# Side-chain swaps in a minibinder against a muconolactone isomerase domain-containing protein

The target was a muconolactone isomerase domain-containing protein.

Target sequence: MSKFLVTVQFTWSDEMALKLEEHRTYINSLIEEQIIEHYAVSMEVQQVWITINADSKKEVEEVLSVSPLYKYWKLEVWELVLWDGLSYRLPALQLN

Starting minibinder sequence: SGLTLPEALRRFMRSPAARDFRRRYARALRTGDASPEERAELEREAREYLRENRRIRRAFAQQ

A model of the two together, with the target as the first chain:
Amino acid sequence: MSKFLVTVQFTWSDEMALKLEEHRTYINSLIEEQIIEHYAVSMEVQQVWITINADSKKEVEEVLSVSPLYKYWKLEVWELVLWDGLSYRLPALQLN
Amino acid sequence: SGLTLPEALRRFMRSPAARDFRRRYARALRTGDASPEERAELEREAREYLRENRRIRRAFAQQ
């Protein structure tokens, strides 16, 4: 199991808007199952940045390909060797 | 002792069937080798996969 950064470039369209709810439902499931750890969207540059756990770059693409928005995405996938942040340092339930 | 939402999603999404479907679907998109009939079947399977995902989530949202 490794961690990957996915960078996504898209050009927003009405077709994407129609499929957004189904896409978000799928992404939320990946987050809840801890396949995706971080998911961020910038409309300023029309990019998505995803941190995802998988065994290979091929698996990253397999998981994301089922999303209804995948056909509109240009992806790059990079393997990570270090990730850090407050969420990795806190005991569960410390956030009262 | 029922399943939590994360556990139910993990069981479904990490099942051999789900992994096999995702592998076949991604390969078809990458290669473009699927016939029109094969693509129609893969799209039907994709719809069922996404529908099952939604069904699991709804089952826990109604509790």

All structures and outcomes here came from computed predictions, and none was measured.

## Tyrosine in place of Arg22

Predicted affinity with tyrosine in place of the binder's Arg22 turned out far lower. In the starting design, which remained the template, this helix 2 arginine lay against target Glu62, Val63 and Val66. The variant could not be docked reliably. A rigid ring may have fitted poorly where a flexible, positive side chain had spanned two valines and an acid.

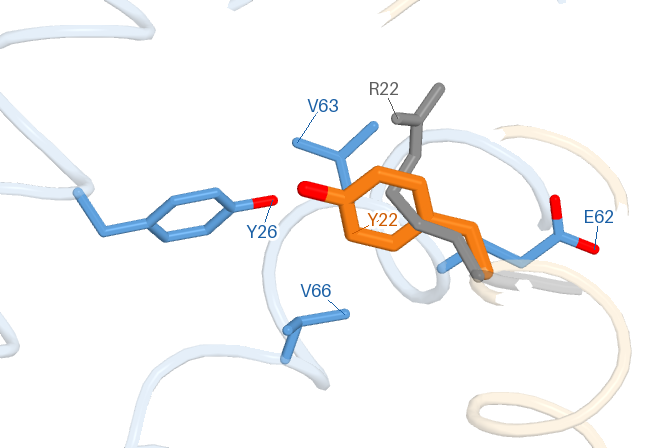
Tyrosine (orange) in place of Arg22 (gray), overlaid on the template's pose, with target Tyr26, Glu62, Val63 and Val66 in blue. Dashes in these pictures mark polar contacts in a single prediction; only those that persist from model to model count as bonds in the text.

## Arginine in place of Met13

In our computational screen, arginine in place of Met13 was predicted to weaken binding. The methionine, on helix 1, had rested against target Tyr26 and Leu30, whereas the variant found no dependable placement. Bringing a charge onto this hydrophobic patch was probably costly, and the swap was dropped.

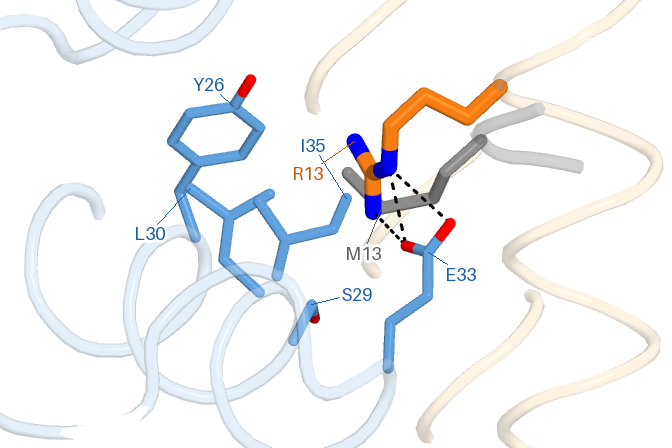
Arginine in place of Met13, with target Tyr26, Ser29, Leu30, Glu33 and Ile35.

## Phenylalanine in place of Met13

Phenylalanine in place of Met13 appeared highly beneficial to predicted binding. The ring kept the contacts with target Tyr26 and Leu30 and also reached Ser29 and Glu33. Together with the arginine result, this suggested that the patch rewarded broad nonpolar coverage over length alone. This variant became the template.

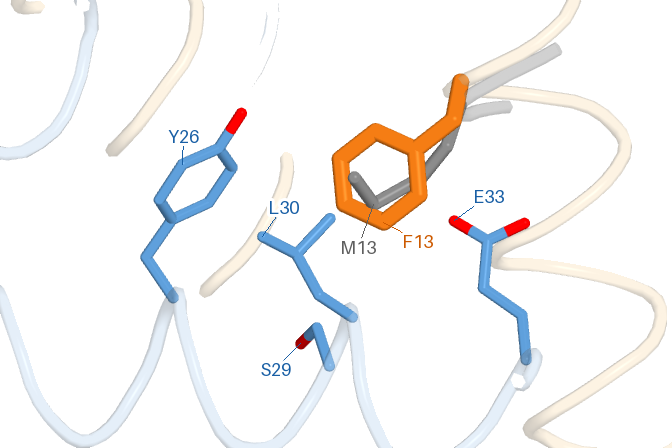
Phenylalanine in place of Met13, with target Tyr26, Ser29, Leu30 and Glu33.

## Histidine in place of Phe21

Modelled affinity with histidine in place of Phe21 came out far below the template's. Phe21, on helix 2, had covered target Val66, and without it the binder's position became uncertain. The smaller, more polar ring was presumably a poor partner for valine's methyl groups. Phe21 stayed.

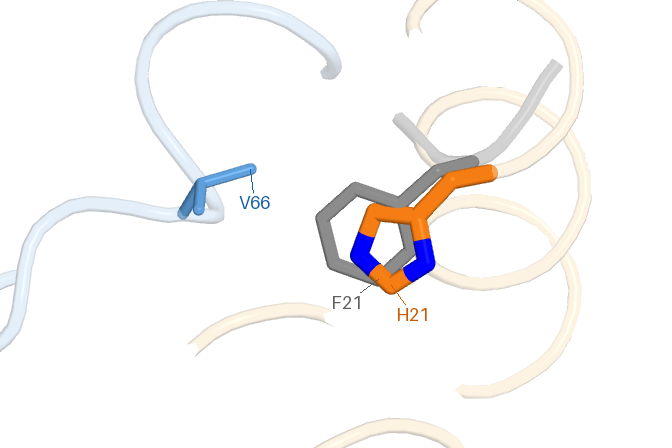
Histidine in place of Phe21, overlaid on the template's pose, with target Val66.

## Phenylalanine in place of Arg57

The screen predicted that phenylalanine in place of Arg57 would leave binding about unchanged. This helix 3 position traded a hydrogen bond to target Ser29 for packing against Thr25, Asn28 and Ser29. Elsewhere, binder Leu5 met target Glu32, and binder Arg10 gained packing and a salt bridge with target Glu33. The gains may have merely offset the loss, and the template was kept.

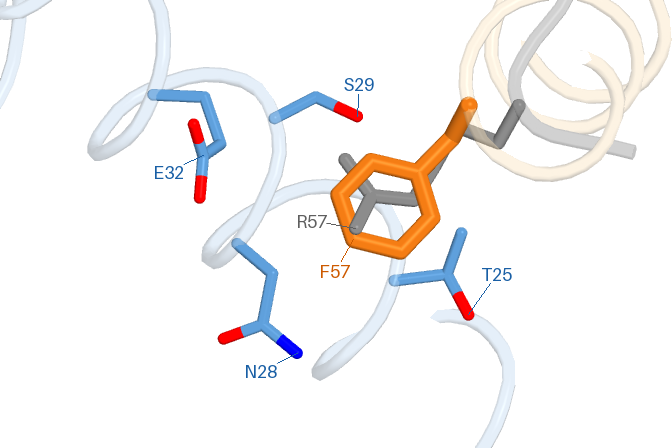
Phenylalanine in place of Arg57, with target Thr25, Asn28, Ser29 and Glu32.

## Asparagine in place of Leu9

Asparagine in place of Leu9 appeared severely detrimental to computed binding. The helix 1 leucine had sat against target Ser29, while asparagine only grazed Ser29, Glu32 and Glu33. Binder Arg10 and Arg14 gained packing and a salt bridge, respectively, with target Glu33, but did not compensate. Nonpolar bulk seemed to matter even beside polar target residues, and Leu9 was retained.

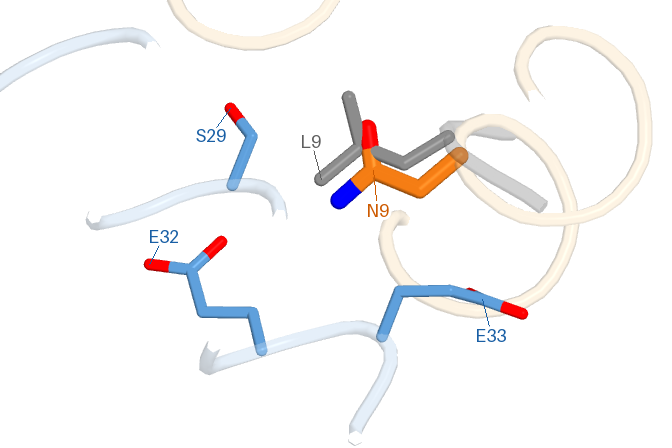
Asparagine in place of Leu9, with target Ser29, Glu32 and Glu33.

## Lysine in place of Tyr49

Predicted affinity fell steeply with lysine in place of Tyr49. From helix 3, the tyrosine had hydrogen-bonded to target Tyr26 and pressed against both Tyr26 and Val66. The variant gave no trustworthy bound arrangement and was discarded. Lysine likely could not replace a flat packing surface combined with a well-placed hydroxyl.

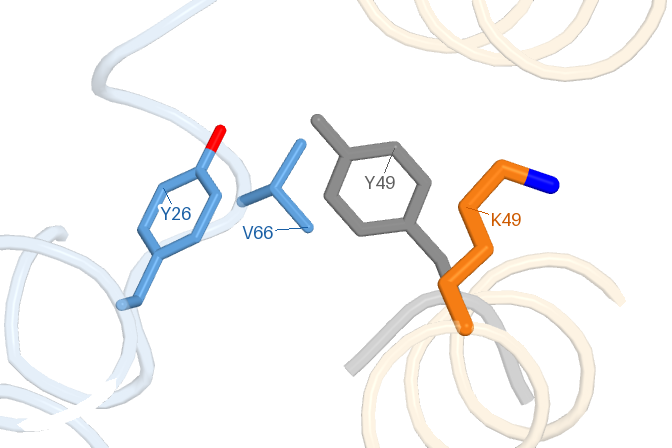
Lysine in place of Tyr49, overlaid on the template's pose, with target Tyr26 and Val66.

## Glycine in place of Arg22

In the screen, glycine in place of Arg22 was predicted to weaken binding greatly. It removed the side chain that had spanned target Glu62, Val63 and Val66, and no reliable complex emerged. Glycine's flexibility may also have loosened helix 2. The template kept its arginine.

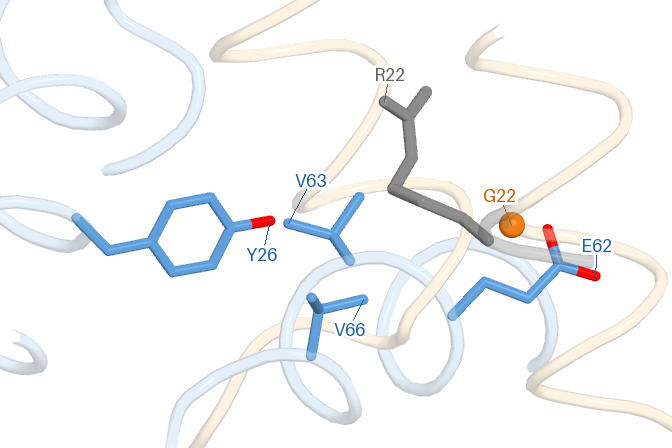
Glycine in place of Arg22, overlaid on the template's pose, with target Tyr26, Glu62, Val63 and Val66.

## Glutamine in place of Ala46

Glutamine in place of Ala46 appeared beneficial to modelled binding. The helix 3 alanine had made no consistent contact, whereas the longer glutamine hydrogen-bonded to the backbone of target Val66. Binder Arg10 also gained packing and a salt bridge with target Glu33. The amide plausibly helped by adding a polar anchor beside existing hydrophobic contacts. This variant, carrying Phe13 and Gln46, became the template.

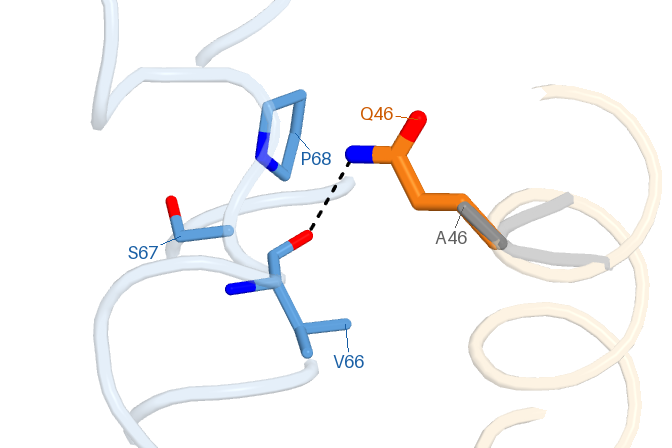
Glutamine in place of Ala46, with target Val66, Ser67 and Pro68.

## Serine in place of Asn53

Computed affinity with serine in place of Asn53 turned out far lower. The helix 3 asparagine had hydrogen-bonded to target Ser29, which the shorter serine scarcely reached. Binder Arg57 lost its own hydrogen bond to that residue too. Polarity without sufficient reach was apparently inadequate, and Asn53 stayed.

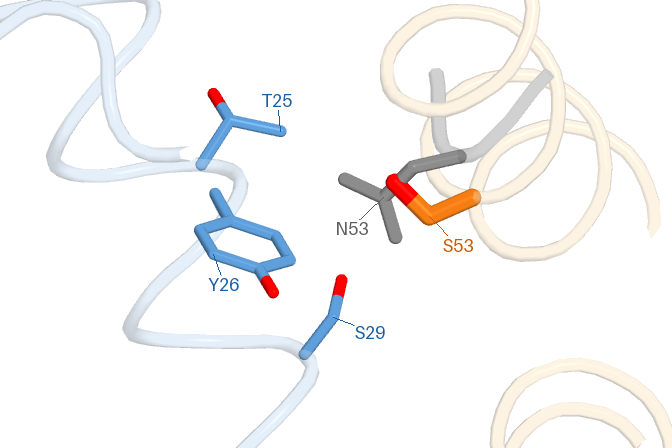
Serine in place of Asn53, with target Thr25, Tyr26 and Ser29.

## Glutamine in place of Arg57

Our screen predicted essentially unchanged binding for glutamine in place of Arg57. In this template, arginine touched target Asn28, hydrogen-bonded to Ser29 and formed a salt bridge with Glu32. Glutamine instead hydrogen-bonded to the backbone of target Thr25 and leaned on Ser29, while binder Leu5 and Arg54 picked up target Glu32 and Thr25, respectively. The two sets of contacts seemed interchangeable, and the swap was not adopted.

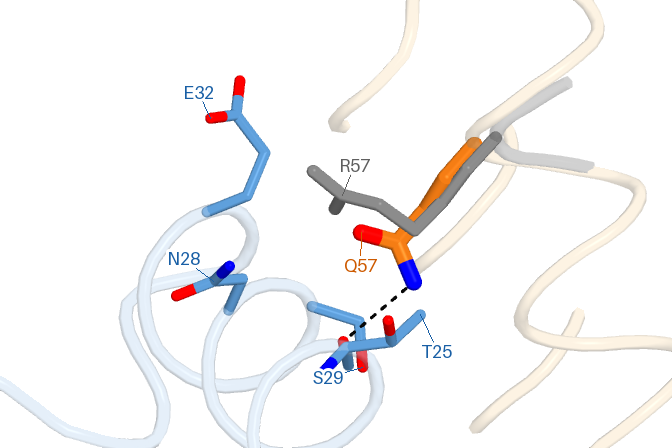
Glutamine in place of Arg57, with target Thr25, Asn28, Ser29 and Glu32.

## Leucine in place of Arg22

Leucine in place of Arg22 appeared strongly detrimental to predicted binding. Arginine's contacts with target Glu62, Val63 and Val66 gave way to an uncertain placement, and the template stood. With tyrosine, glycine and leucine all faring badly, the position probably needed arginine's reach, its positive charge near target Glu62, or both.

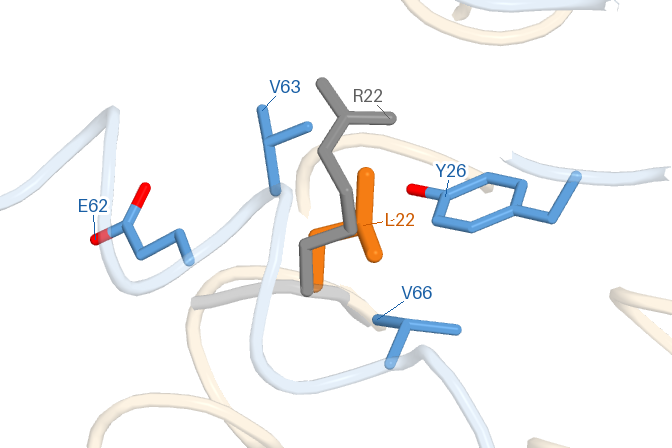
Leucine in place of Arg22, overlaid on the template's pose, with target Tyr26, Glu62, Val63 and Val66.

## Proline in place of Leu29

Expected affinity with proline in place of Leu29 came out lower. Leucine had packed against target Tyr70, but proline held no lasting contact, and binder Arg27 now lay near the similarly charged target Lys58. Lost packing, repulsion and distortion of helix 2 could each have contributed. The swap was set aside.

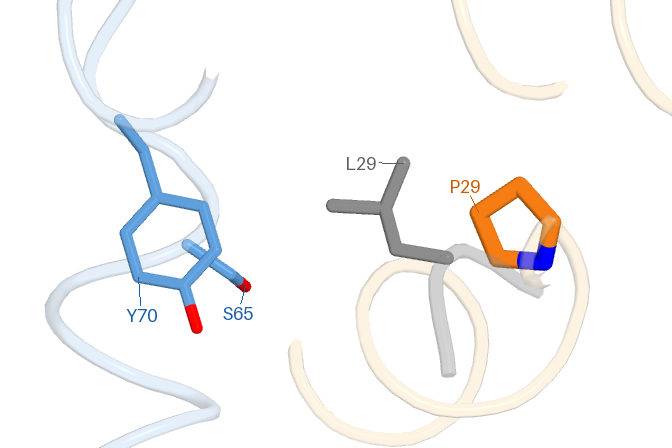
Proline in place of Leu29, with target Ser65 and Tyr70.

## Methionine in place of Leu50

In the screen, methionine in place of Leu50 was predicted to leave binding much the same. This helix 3 position kept target Glu22, Tyr26 and Val66 as neighbours but lost Pro68. Target Glu22 gained a hydrogen bond from binder Gln46 and lost its salt bridge with binder Arg54. A similarly sized hydrophobic side chain seemed an adequate substitute, but the template retained leucine.

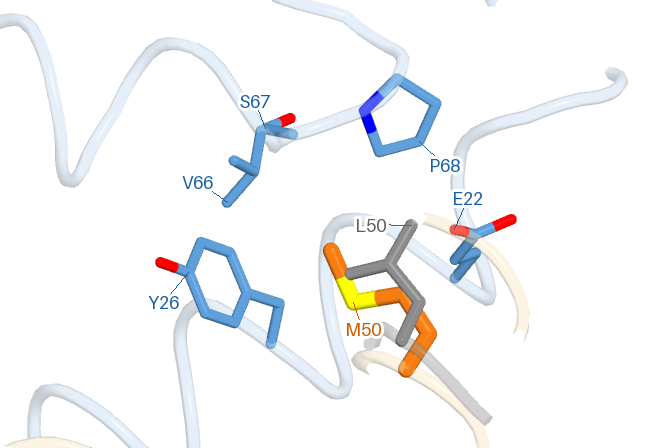
Methionine in place of Leu50, with target Glu22, Tyr26, Val66, Ser67 and Pro68.

## Glutamine in place of Leu5

Glutamine in place of Leu5 appeared detrimental to modelled binding. The helix 1 leucine had only brushed target Glu32, and glutamine was similarly marginal against Glu32 and Glu33. Binder Arg10 lost its packing against target Glu33, but these small changes did not clearly explain the result. Leu5 stayed.

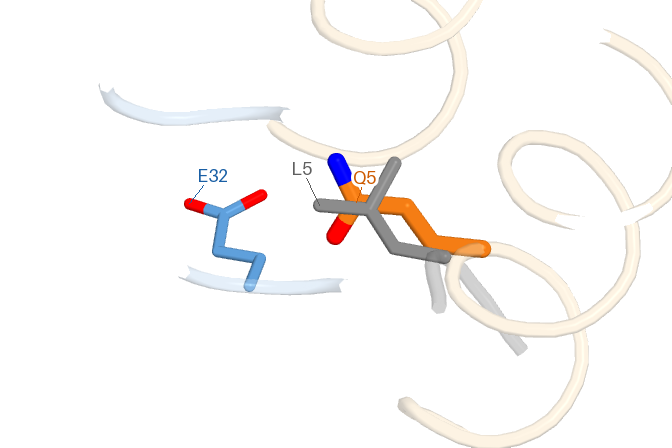
Glutamine in place of Leu5, with target Glu32.

## Asparagine in place of Leu9, with Gln46 present

Predicted affinity with asparagine in place of Leu9 turned out lower than that of the Gln46 template. Packing against target Ser29 again gave way to glancing contact with Ser29, Glu32 and Glu33. The penalty was milder than before, but likewise suggested a need for leucine's bulk or its greater tendency to form a helix. The swap was rejected.

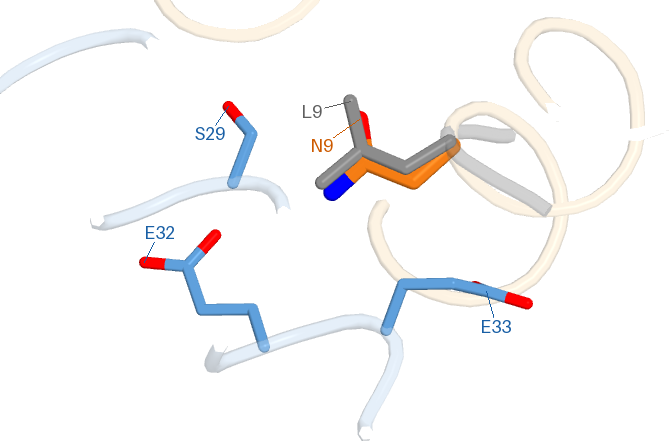
Asparagine in place of Leu9, with target Ser29, Glu32 and Glu33.

## The resulting design and what the predictions favored

The best design carried phenylalanine in place of Met13 and glutamine in place of Ala46. It was predicted to bind far better than the starting design, and its interface was modelled with confidence.

Final sequence: SGLTLPEALRRFFRSPAARDFRRRYARALRTGDASPEERAELEREQREYLRENRRIRRAFAQQ

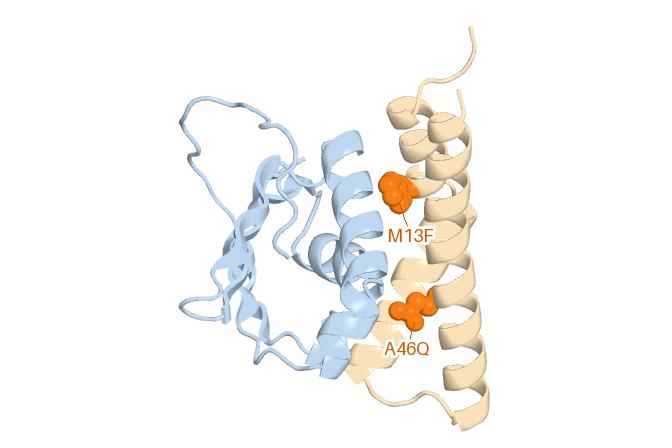
The whole final complex, with the target pale blue, the binder pale orange, and binder Phe13 and Gln46 as orange spheres.

Along the target helix bearing Tyr26, Ser29 and Leu30, the predictions favored a nonpolar aromatic ring at binder position 13, leucine at 9, and asparagine at 53 to reach target Ser29. Around target Val66, they favored binder Phe21, the long, positive Arg22, and a glutamine at 46 that bonded to the target backbone. Binder Tyr49 and a hydrophobic residue at 50, either leucine or methionine, bridged the two patches. Binder position 57 was permissive, accepting arginine, phenylalanine or glutamine.

The predictions disfavored positive charges at binder positions 13 and 49, polar replacements for Leu5, Leu9 and Phe21, a shorter side chain at 53, proline in place of Leu29, and every replacement tried for Arg22.